# Mutations in a nanobody against the Chlamydia Lon protease domain

A proline at the end of a strand, where the chain turns into a serine-rich loop, marks this site on the proteolytic domain of Lon protease from Chlamydia trachomatis serovar D. The binder is a nanobody (VHH). All structures here are modelled, and every verdict on binding is a prediction drawn from them, with nothing measured.

Target sequence: KTPVGVATGLAWTSLGGATLYIESVQVPSSSGKADMHLTGQAGDVMKESSQIAWTYLHSALERYAPGQPFFEKSQVHIHIPEGATPKDGPSAGITMVTSLLSLLLDVPVLNNLGMTGELTLTGRVLGIGGIREKLIAARRSKLNILIFPEDNRRDYDELPAYLKKGLKVHFVTHYDDVFKIAFPG

Starting nanobody: EVQLVESGGGVVQPGGSLRLSCAASGFTFSDSWMYWYRQAAGIERELIASIDPFGGTDYADSVKGRFTISRDNSENTMYLQMNSLRAEDTGLYYCVKVEPTRSTGKEPPQVWGQGTLVTVSS

Computed backbone of the complex, before any changes:
Amino acid sequence: KTPVGVATGLAWTSLGGATLYIESVQVPSSSGKADMHLTGQAGDVMKESSQIAWTYLHSALERYAPGQPFFEKSQVHIHIPEGATPKDGPSAGITMVTSLLSLLLDVPVLNNLGMTGELTLTGRVLGIGGIREKLIAARRSKLNILIFPEDNRRDYDELPAYLKKGLKVHFVTHYDDVFKIAFPG
Amino acid sequence: EVQLVESGGGVVQPGGSLRLSCAASGFTFSDSWMYWYRQAAGIERELIASIDPFGGTDYADSVKGRFTISRDNSENTMYLQMNSLRAEDTGLYYCVKVEPTRSTGKEPPQVWGQGTLVTVSS
Repeated sequence: KTPVGVATGLAWTSLGGATLYIESVQVPSSSGKADMHLTGQAGDVMKESSQIAWTYLHSALERYAPGQPFFEKSQVHIHIPEGATPKDGPSAGITMVTSLLSLLLDVPVLNNLGMTGELTLTGRVLGIGGIREKLIAARRSKLNILIFPEDNRRDYDELPAYLKKGLKVHFVTHYDDVFKIAFPG
Repeated sequence: EVQLVESGGGVVQPGGSLRLSCAASGFTFSDSWMYWYRQAAGIERELIASIDPFGGTDYADSVKGRFTISRDNSENTMYLQMNSLRAEDTGLYYCVKVEPTRSTGKEPPQVWGQGTLVTVSS
């Protein structure tokens, strides 16, 4: 069962594909204002991506969490657990929004769901690299529901059938679509 | 059992300095979110500084630039270096361990020390 505040991303590293368990928690803010920190030895691109995720969720708050305050008086920590391989790149953007939104809504993400996609400030989901490696990693981790960017549909379709067997794959263009899949009901 | 014991309080003149310590036991200190709160007579407790397990620090506007929080994970001790002290800094200073939470709108669980008194007076 996926805990509240946790979303599973798909990464492509120098060691191949991997899953990332991105988790968000909150503690009191000493300044009294909402603030966000990314931890877990993330590179500069991933740090920028986390700021985009934070900014996008704040700007779209009423669409996804009507009436909810945006983490008032909290310091939010997005943690990407340490591993042998440094973590960088923009493709965890939608995963970080989903982790933050799960925390904000106090609702767990759909079980067995993995995702990858770069997020823009307007909520668009951009294509990624390494779809084969990410798909293999997802299968290894028993993730049978996947979200990929629409821009990667051709890349996915060209993969061998045995890699695609038993999966429910959603191709998305905007975070609105991710939201509906990740938080059904 | 989680225990937090503050020390280093005392009487100091305005403009002076003090260094507070918090000795911690009963938990994995290096993984903890640690906080300093203070309380002046007749006023609600004020959160003034925090340090996370990764060394990140944050401060209330009232102390920023004058106070420095730090931790020594090998000694299971948190510190608060207080410089340029003012009369309004007088109060009981508490070491607090905070548990992160995945619930918005609810107070994170906290364990409080007994406090150490700081008096800033001529």

Numbering is sequential along each chain and follows no antibody scheme. The proline is target P28, which lies against binder Y35, L47, V98 and P108. CDR3 runs along target V25 to P28, while CDR1 and CDR2 reach target H77. Each mutant is made from and compared with the incumbent, the best design so far.

## W33V and T101Q

Binder W33, in CDR1, rests against target V27 and H77 and hydrogen-bonds to the histidine. Binder T101, in CDR3, lies against target Q26 and pairs with its backbone. Predicted binding is reduced in the double mutant. The nanobody adopts another pose, with V33 at target L15 and R140 and Q101 against target W12. Neither mutation can be blamed alone.

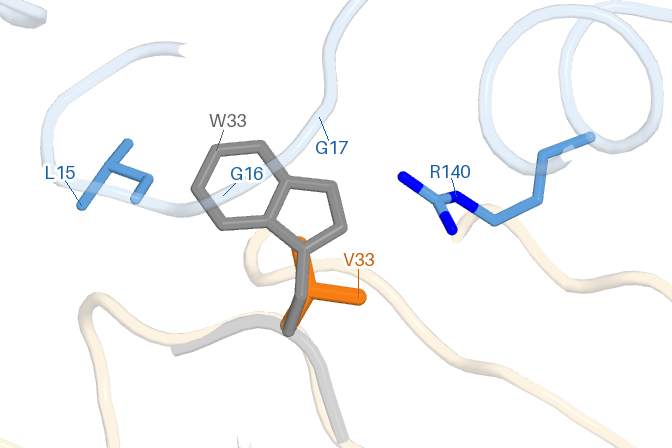
W33V near target L15 and R140, with the old binder overlaid on the new pose, the old side chain gray, the new one orange and target residues blue. Only one of the repeated predictions is pictured each time, with dashes for its possible hydrogen bonds; only those that persist from model to model count as bonds in the text.

## W33N

Asparagine replaces the binder's indole ring, which spans target V27 and H77. Predicted affinity decreases sharply, and the nanobody cannot be placed reliably. A small amide can form hydrogen bonds but probably cannot stand in for the ring's broad surface.

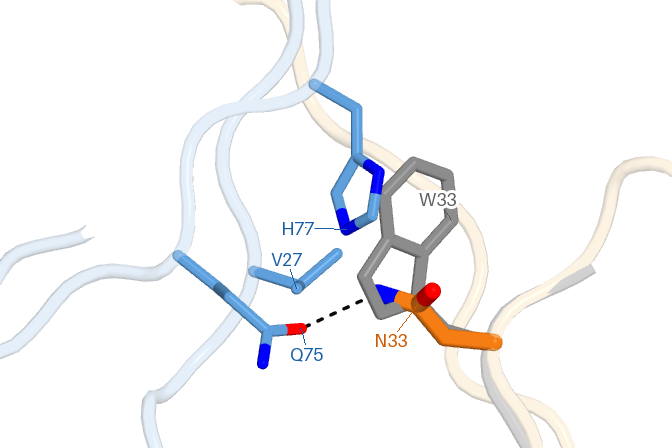
W33N near target V27, Q75 and H77, with the old binder overlaid on the new pose.

## W33Y and G105R

Binder W33 covers target V27 and H77, whereas G105, in CDR3, only grazes target Q26. Predicted binding is essentially unchanged, and the starting design remains the incumbent. Y33 keeps the V27 contact and the hydrogen bond to H77, though not the packing against it. R105 forms a salt bridge with target D106 and bonds to the backbone of target L105. Gains and losses may offset each other.

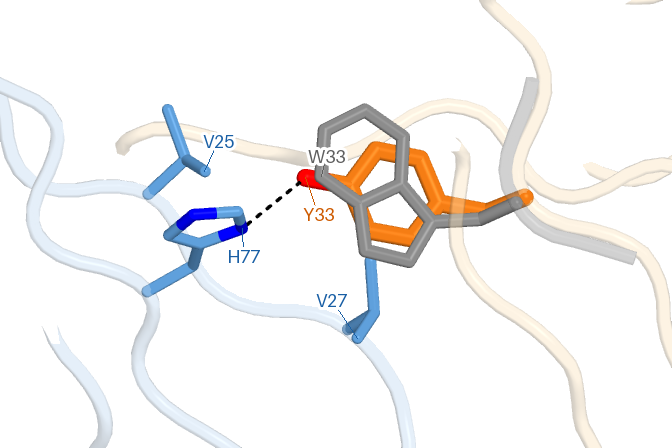
W33Y with target V25, V27 and H77.

## Y35M and Y59T

Binder Y35, in CDR1, presses against target V27 and P28 and hydrogen-bonds to the proline's backbone. Binder Y59, in CDR2, skims target S30 and S31. This mutant underperforms in silico. M35 preserves the packing without the hydrogen bond, T59 stays peripheral, and binder W33 loses its hold on target H77. The missing hydroxyl at position 35 may matter, although the two mutations are not separated.

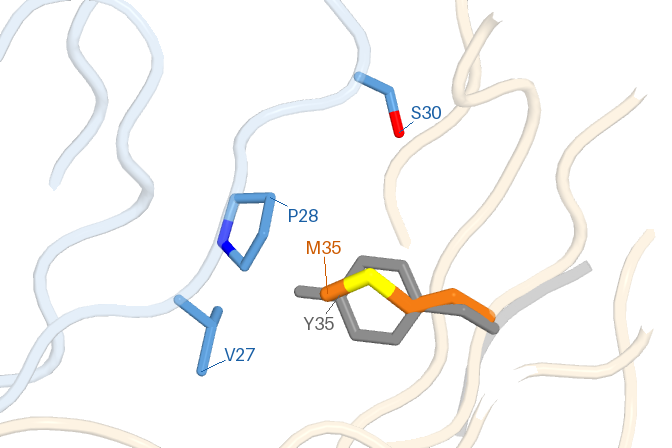
Y35M with target V27, P28 and S30.

## R102V

Binder R102, in CDR3, forms a salt bridge with target E23, lies along target V4 and V25, and bonds to the V4 backbone. The valine mutant is a poorer predicted binder. V102 touches target V4 and L103, but these nonpolar contacts apparently do not make up for arginine's charge and reach.

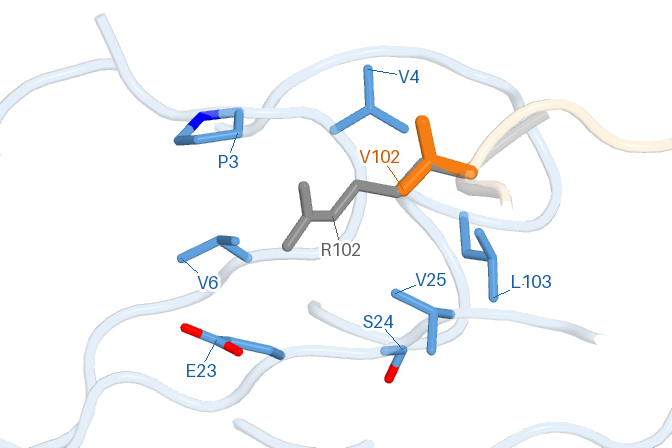
R102V with target V4, E23, V25 and L103.

## W33Y

The binder tryptophan over target V27 and H77 becomes tyrosine, this time alone. Predicted affinity stays about the same, and the mutation is not retained. Y33 contacts both residues and hydrogen-bonds to H77, which suggests that another aromatic ring can do the indole's job.

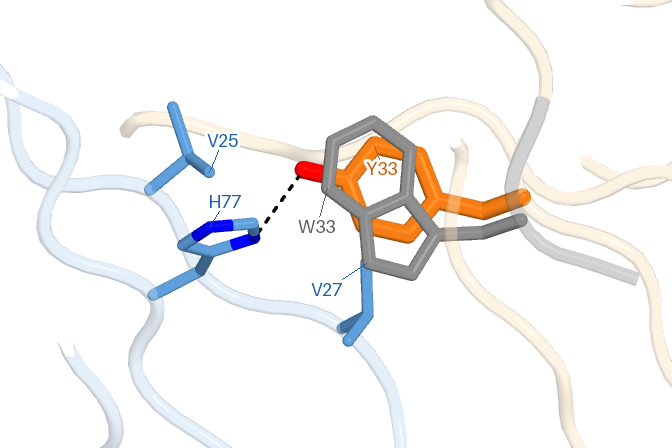
W33Y beside target V25, V27 and H77.

## Y35Q

Glutamine replaces the binder tyrosine that covers target V27 and P28 and bonds to the P28 backbone. The modelled interface deteriorates greatly. Q35 still makes the hydrogen bond but loses the packing, and binder W33 no longer rests on target H77. The polar contact seems insufficient without a nonpolar surface over the valine and proline.

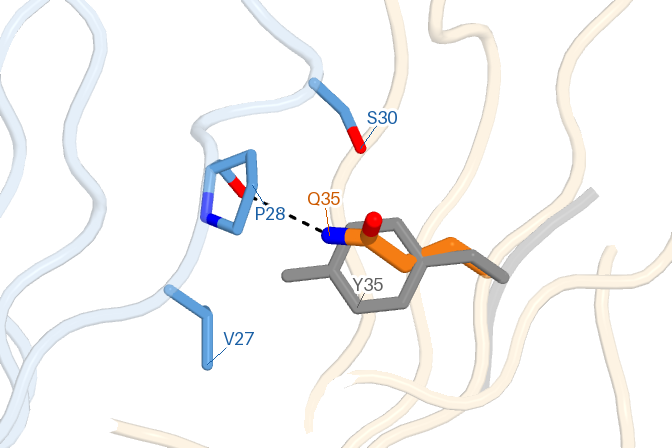
Y35Q with target V27, P28 and S30.

## T104R

Binder T104, in CDR3, sits against target F71. With arginine there, predicted binding is about unchanged, so the incumbent stands. R104 hydrogen-bonds to target Q68, L104 and D106 but leaves F71, while binder Y35 and V98 slip off target V27. The new polar contacts may merely compensate for lost packing.

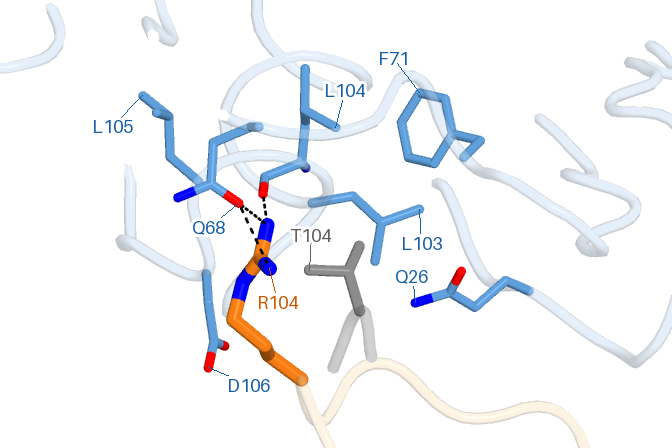
T104R with target Q68, F71, L104 and D106.

## G105R

Binder G105, which just brushes target Q26, becomes arginine with no accompanying mutation. Predicted binding is improved, and this mutant becomes the incumbent. R105 lies against target D106, while binder R102 gives up its contact with target V25 and its bond to the target V4 backbone. A positive side chain beside an aspartate plausibly helps. The contacts do not clearly explain why no benefit appears alongside W33Y, itself neutral.

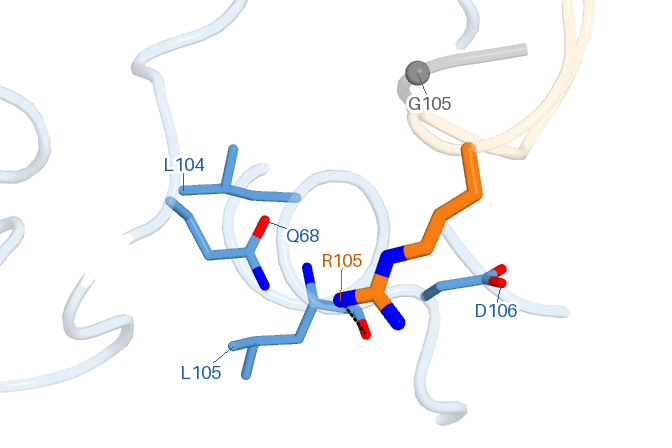
G105R with target Q68, L104, L105 and D106.

## F54H

Binder F54, in CDR2, leans on target T39. Predicted affinity decreases with histidine in its place. H54 hardly reaches T39, binder W33 loses both its packing and its hydrogen bond with target H77, and binder Y35 leaves target V27. The cost may come from this disturbance of neighbouring contacts more than from T39 itself.

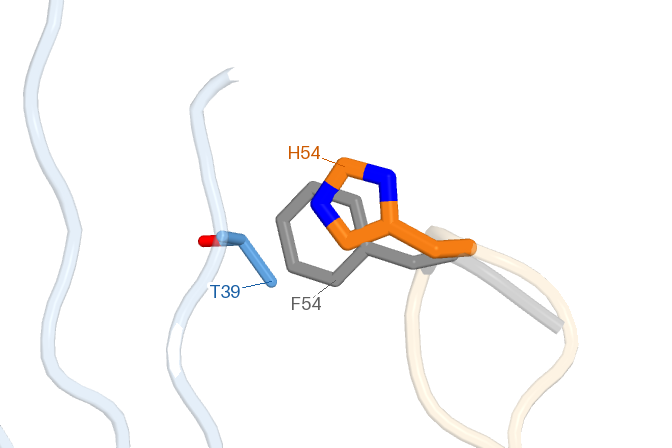
F54H with target T39.

## Y35M and R102M

Methionines replace binder Y35, which sits on target V27 and P28, and binder R102, which pairs with target E23. The mutant is a much poorer predicted binder, and no trustworthy pose emerges. Methionine can supply neither the tyrosine's hydroxyl nor the arginine's charge, so separate anchors are probably weakened together, in unknown proportions.

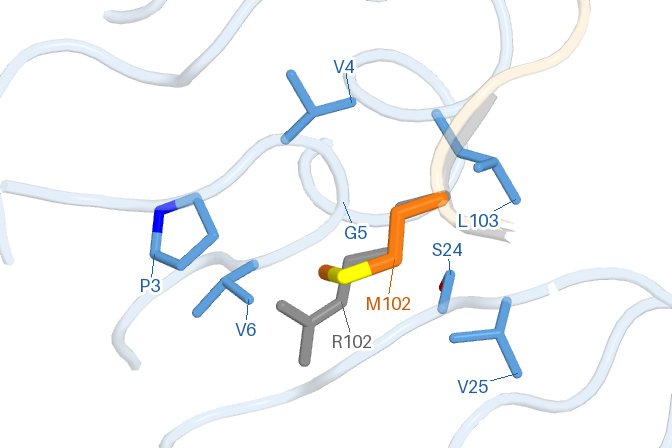
R102M with target V4, V6, V25 and L103.

## D52N

Binder D52, in CDR2, lies against target H77. Its neutral counterpart, asparagine, underperforms in silico. N52 still touches H77, but binder Y35 and V98 lose target V27 and binder L47 loses target P28, even as contacts form with target S30 and S31. The charge may help position CDR2, though the local contact does not explain the result.

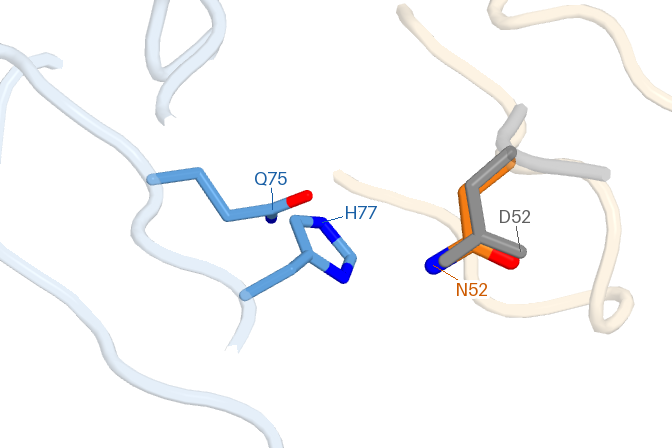
D52N with target Q75 and H77.

## R102Y

In the incumbent, the main contact of binder R102 is its salt bridge to target E23. With tyrosine, predicted binding is strongly reduced. Y102 hydrogen-bonds to E23 and rests against it and target V25, while packing around target V27 and P28 thins. A neutral hydrogen bond appears to be a poor substitute for the charge pair.

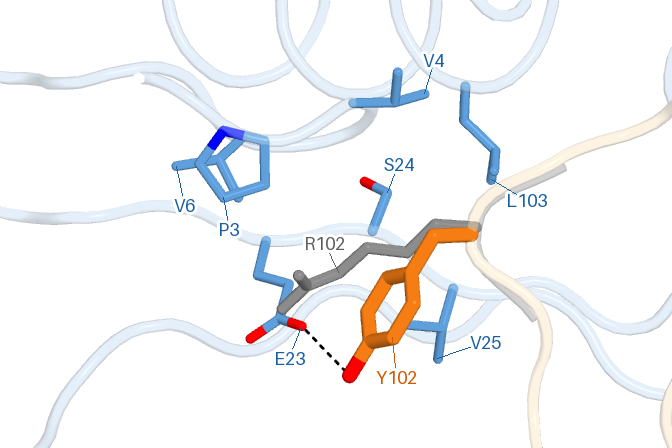
R102Y with target V4, E23 and V25.

## R102F

Phenylalanine takes the place of the same binder arginine, the partner of target E23. Predicted affinity decreases steeply. F102 contacts target V25 and leaves E23 unpaired, and packing at target V27 and P28 again loosens. Every replacement tried here removes the positive charge, the likeliest common cause.

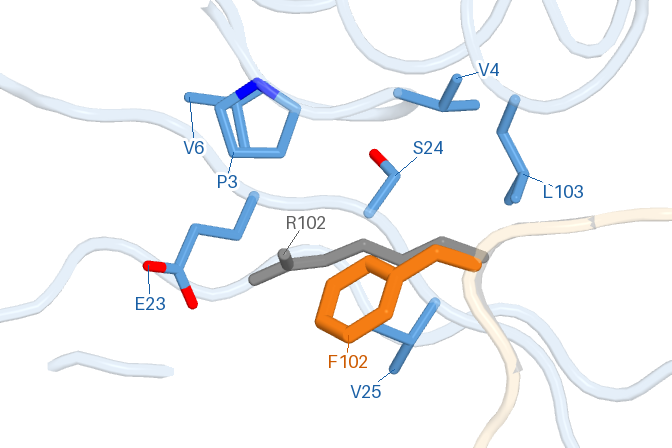
R102F with target V4, E23 and V25.

## W33L

Leucine replaces binder W33 on target V27 and H77. The mutant underperforms badly in silico, and its position on the target is uncertain. Hydrophobicity alone seems inadequate here, perhaps because a branched side chain cannot present a flat face to the histidine.

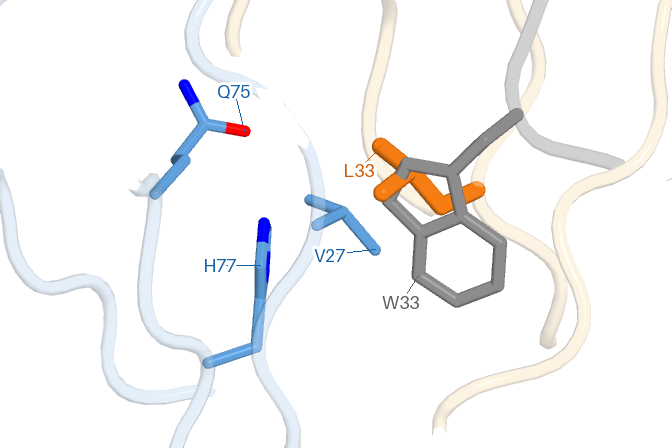
W33L with target V27, Q75 and H77.

## W33F and T101V

Binder W33 contacts target V27 and H77 and hydrogen-bonds to the latter, while binder T101 touches target Q26 and pairs with its backbone. The modelled interface improves, and both mutations join G105R in the incumbent. F33 lies against V27 and H77 without a hydrogen bond, and V101 keeps the backbone pairing. The ring thus seems to matter more than its polar group, and valine generally suits an extended backbone, but neither mutation can be credited alone.

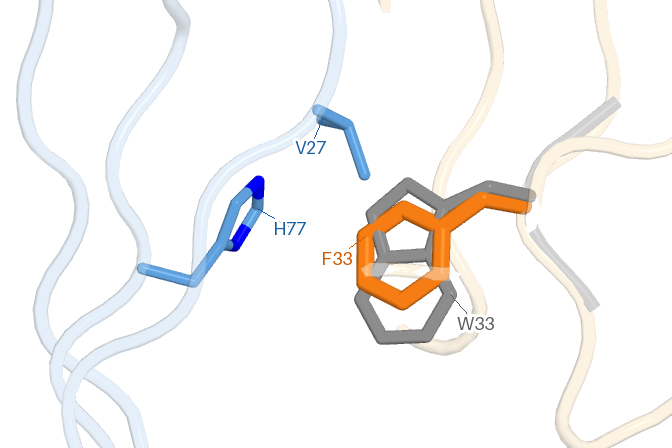
W33F with target V27 and H77.

## S50T

Binder S50, in CDR2, hydrogen-bonds to target S30 through both backbone and side chain. Threonine makes a far poorer predicted binder. T50 loses both bonds and only brushes target Q75, while binder L47 leaves target P28 and binder Y35 leaves target V27. The extra methyl group probably does not fit where the target loop approaches so closely.

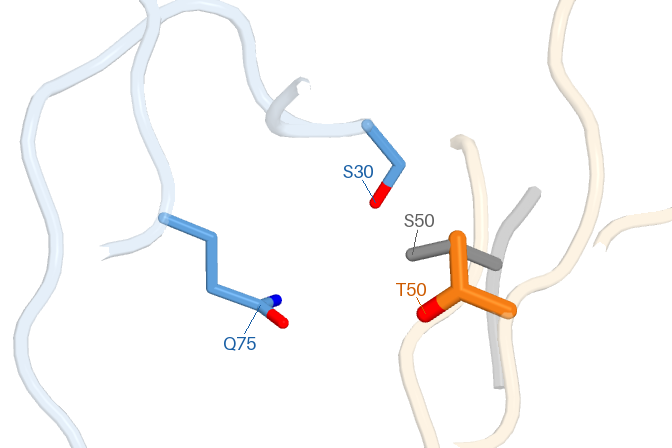
S50T with target S30 and Q75.

## G56S

Binder G56, in CDR2, has no consistent contact with the target. Predicted affinity increases slightly with serine, and the mutation is carried forward. S56 makes only glancing contact with target H37, too little to explain the small gain.

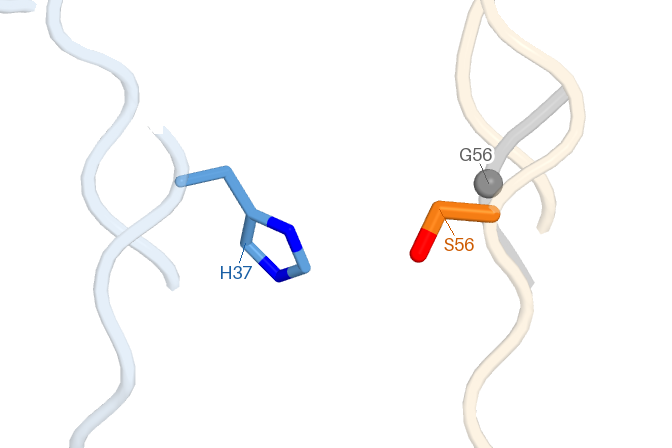
G56S with target H37.

## F54T

Threonine replaces the binder phenylalanine that rests on target T39. Predicted binding is effectively unchanged, and the incumbent is kept. T54 scarcely meets T39, binder R102 settles against target E23, and binder L47 loses target P28. Packing against T39 therefore looks dispensable. Unlike the histidine mutant, this one preserves the contact between binder position 33 and target H77, although the two arise in different backgrounds.

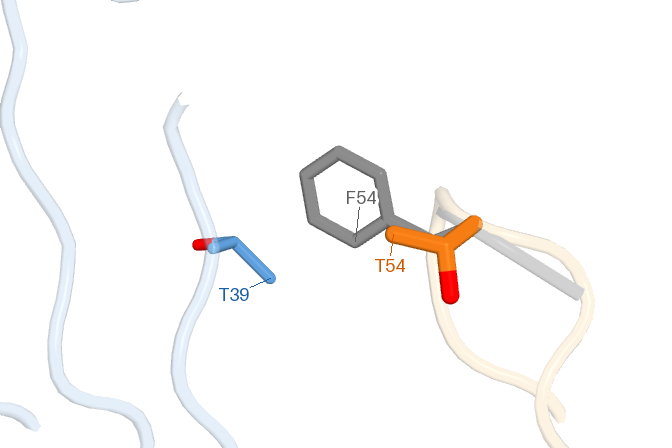
F54T with target T39.

## The resulting design

The best design overall carries W33F, G56S, T101V and G105R. It far outperforms the starting nanobody in silico, and its interface is predicted with confidence.

Final nanobody: EVQLVESGGGVVQPGGSLRLSCAASGFTFSDSFMYWYRQAAGIERELIASIDPFGSTDYADSVKGRFTISRDNSENTMYLQMNSLRAEDTGLYYCVKVEPVRSTRKEPPQVWGQGTLVTVSS

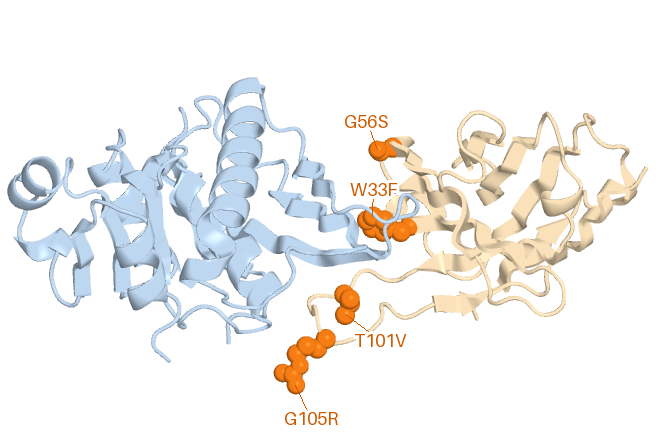
The whole final complex, with the target pale blue, the binder pale orange and side chains that differ from the start as orange spheres.

## What the target asks of a binder

The predictions favor aromatic cover over target V27, P28 and H77. Binder position 33 accepts tryptophan, tyrosine or phenylalanine, and tyrosine at 35 supplies both packing and a bond to the target backbone. Beside these, the models prefer a small serine at 50, bonded to target S30, and aspartate at 52 against target H77.

In CDR3, they favor backbone pairing with target Q26 through valine or threonine at 101, and arginines at 102 and 105, which form salt bridges with target E23 and D106 in the final model. The periphery is more permissive: binder position 54 tolerates threonine, 104 tolerates arginine, and serine at 56 brings a slight predicted gain.

The predictions argue against non-aromatic residues at binder position 33, replacing the tyrosine at 35, neutralizing 52 or 102, histidine at 54, and even one added methyl group at 50.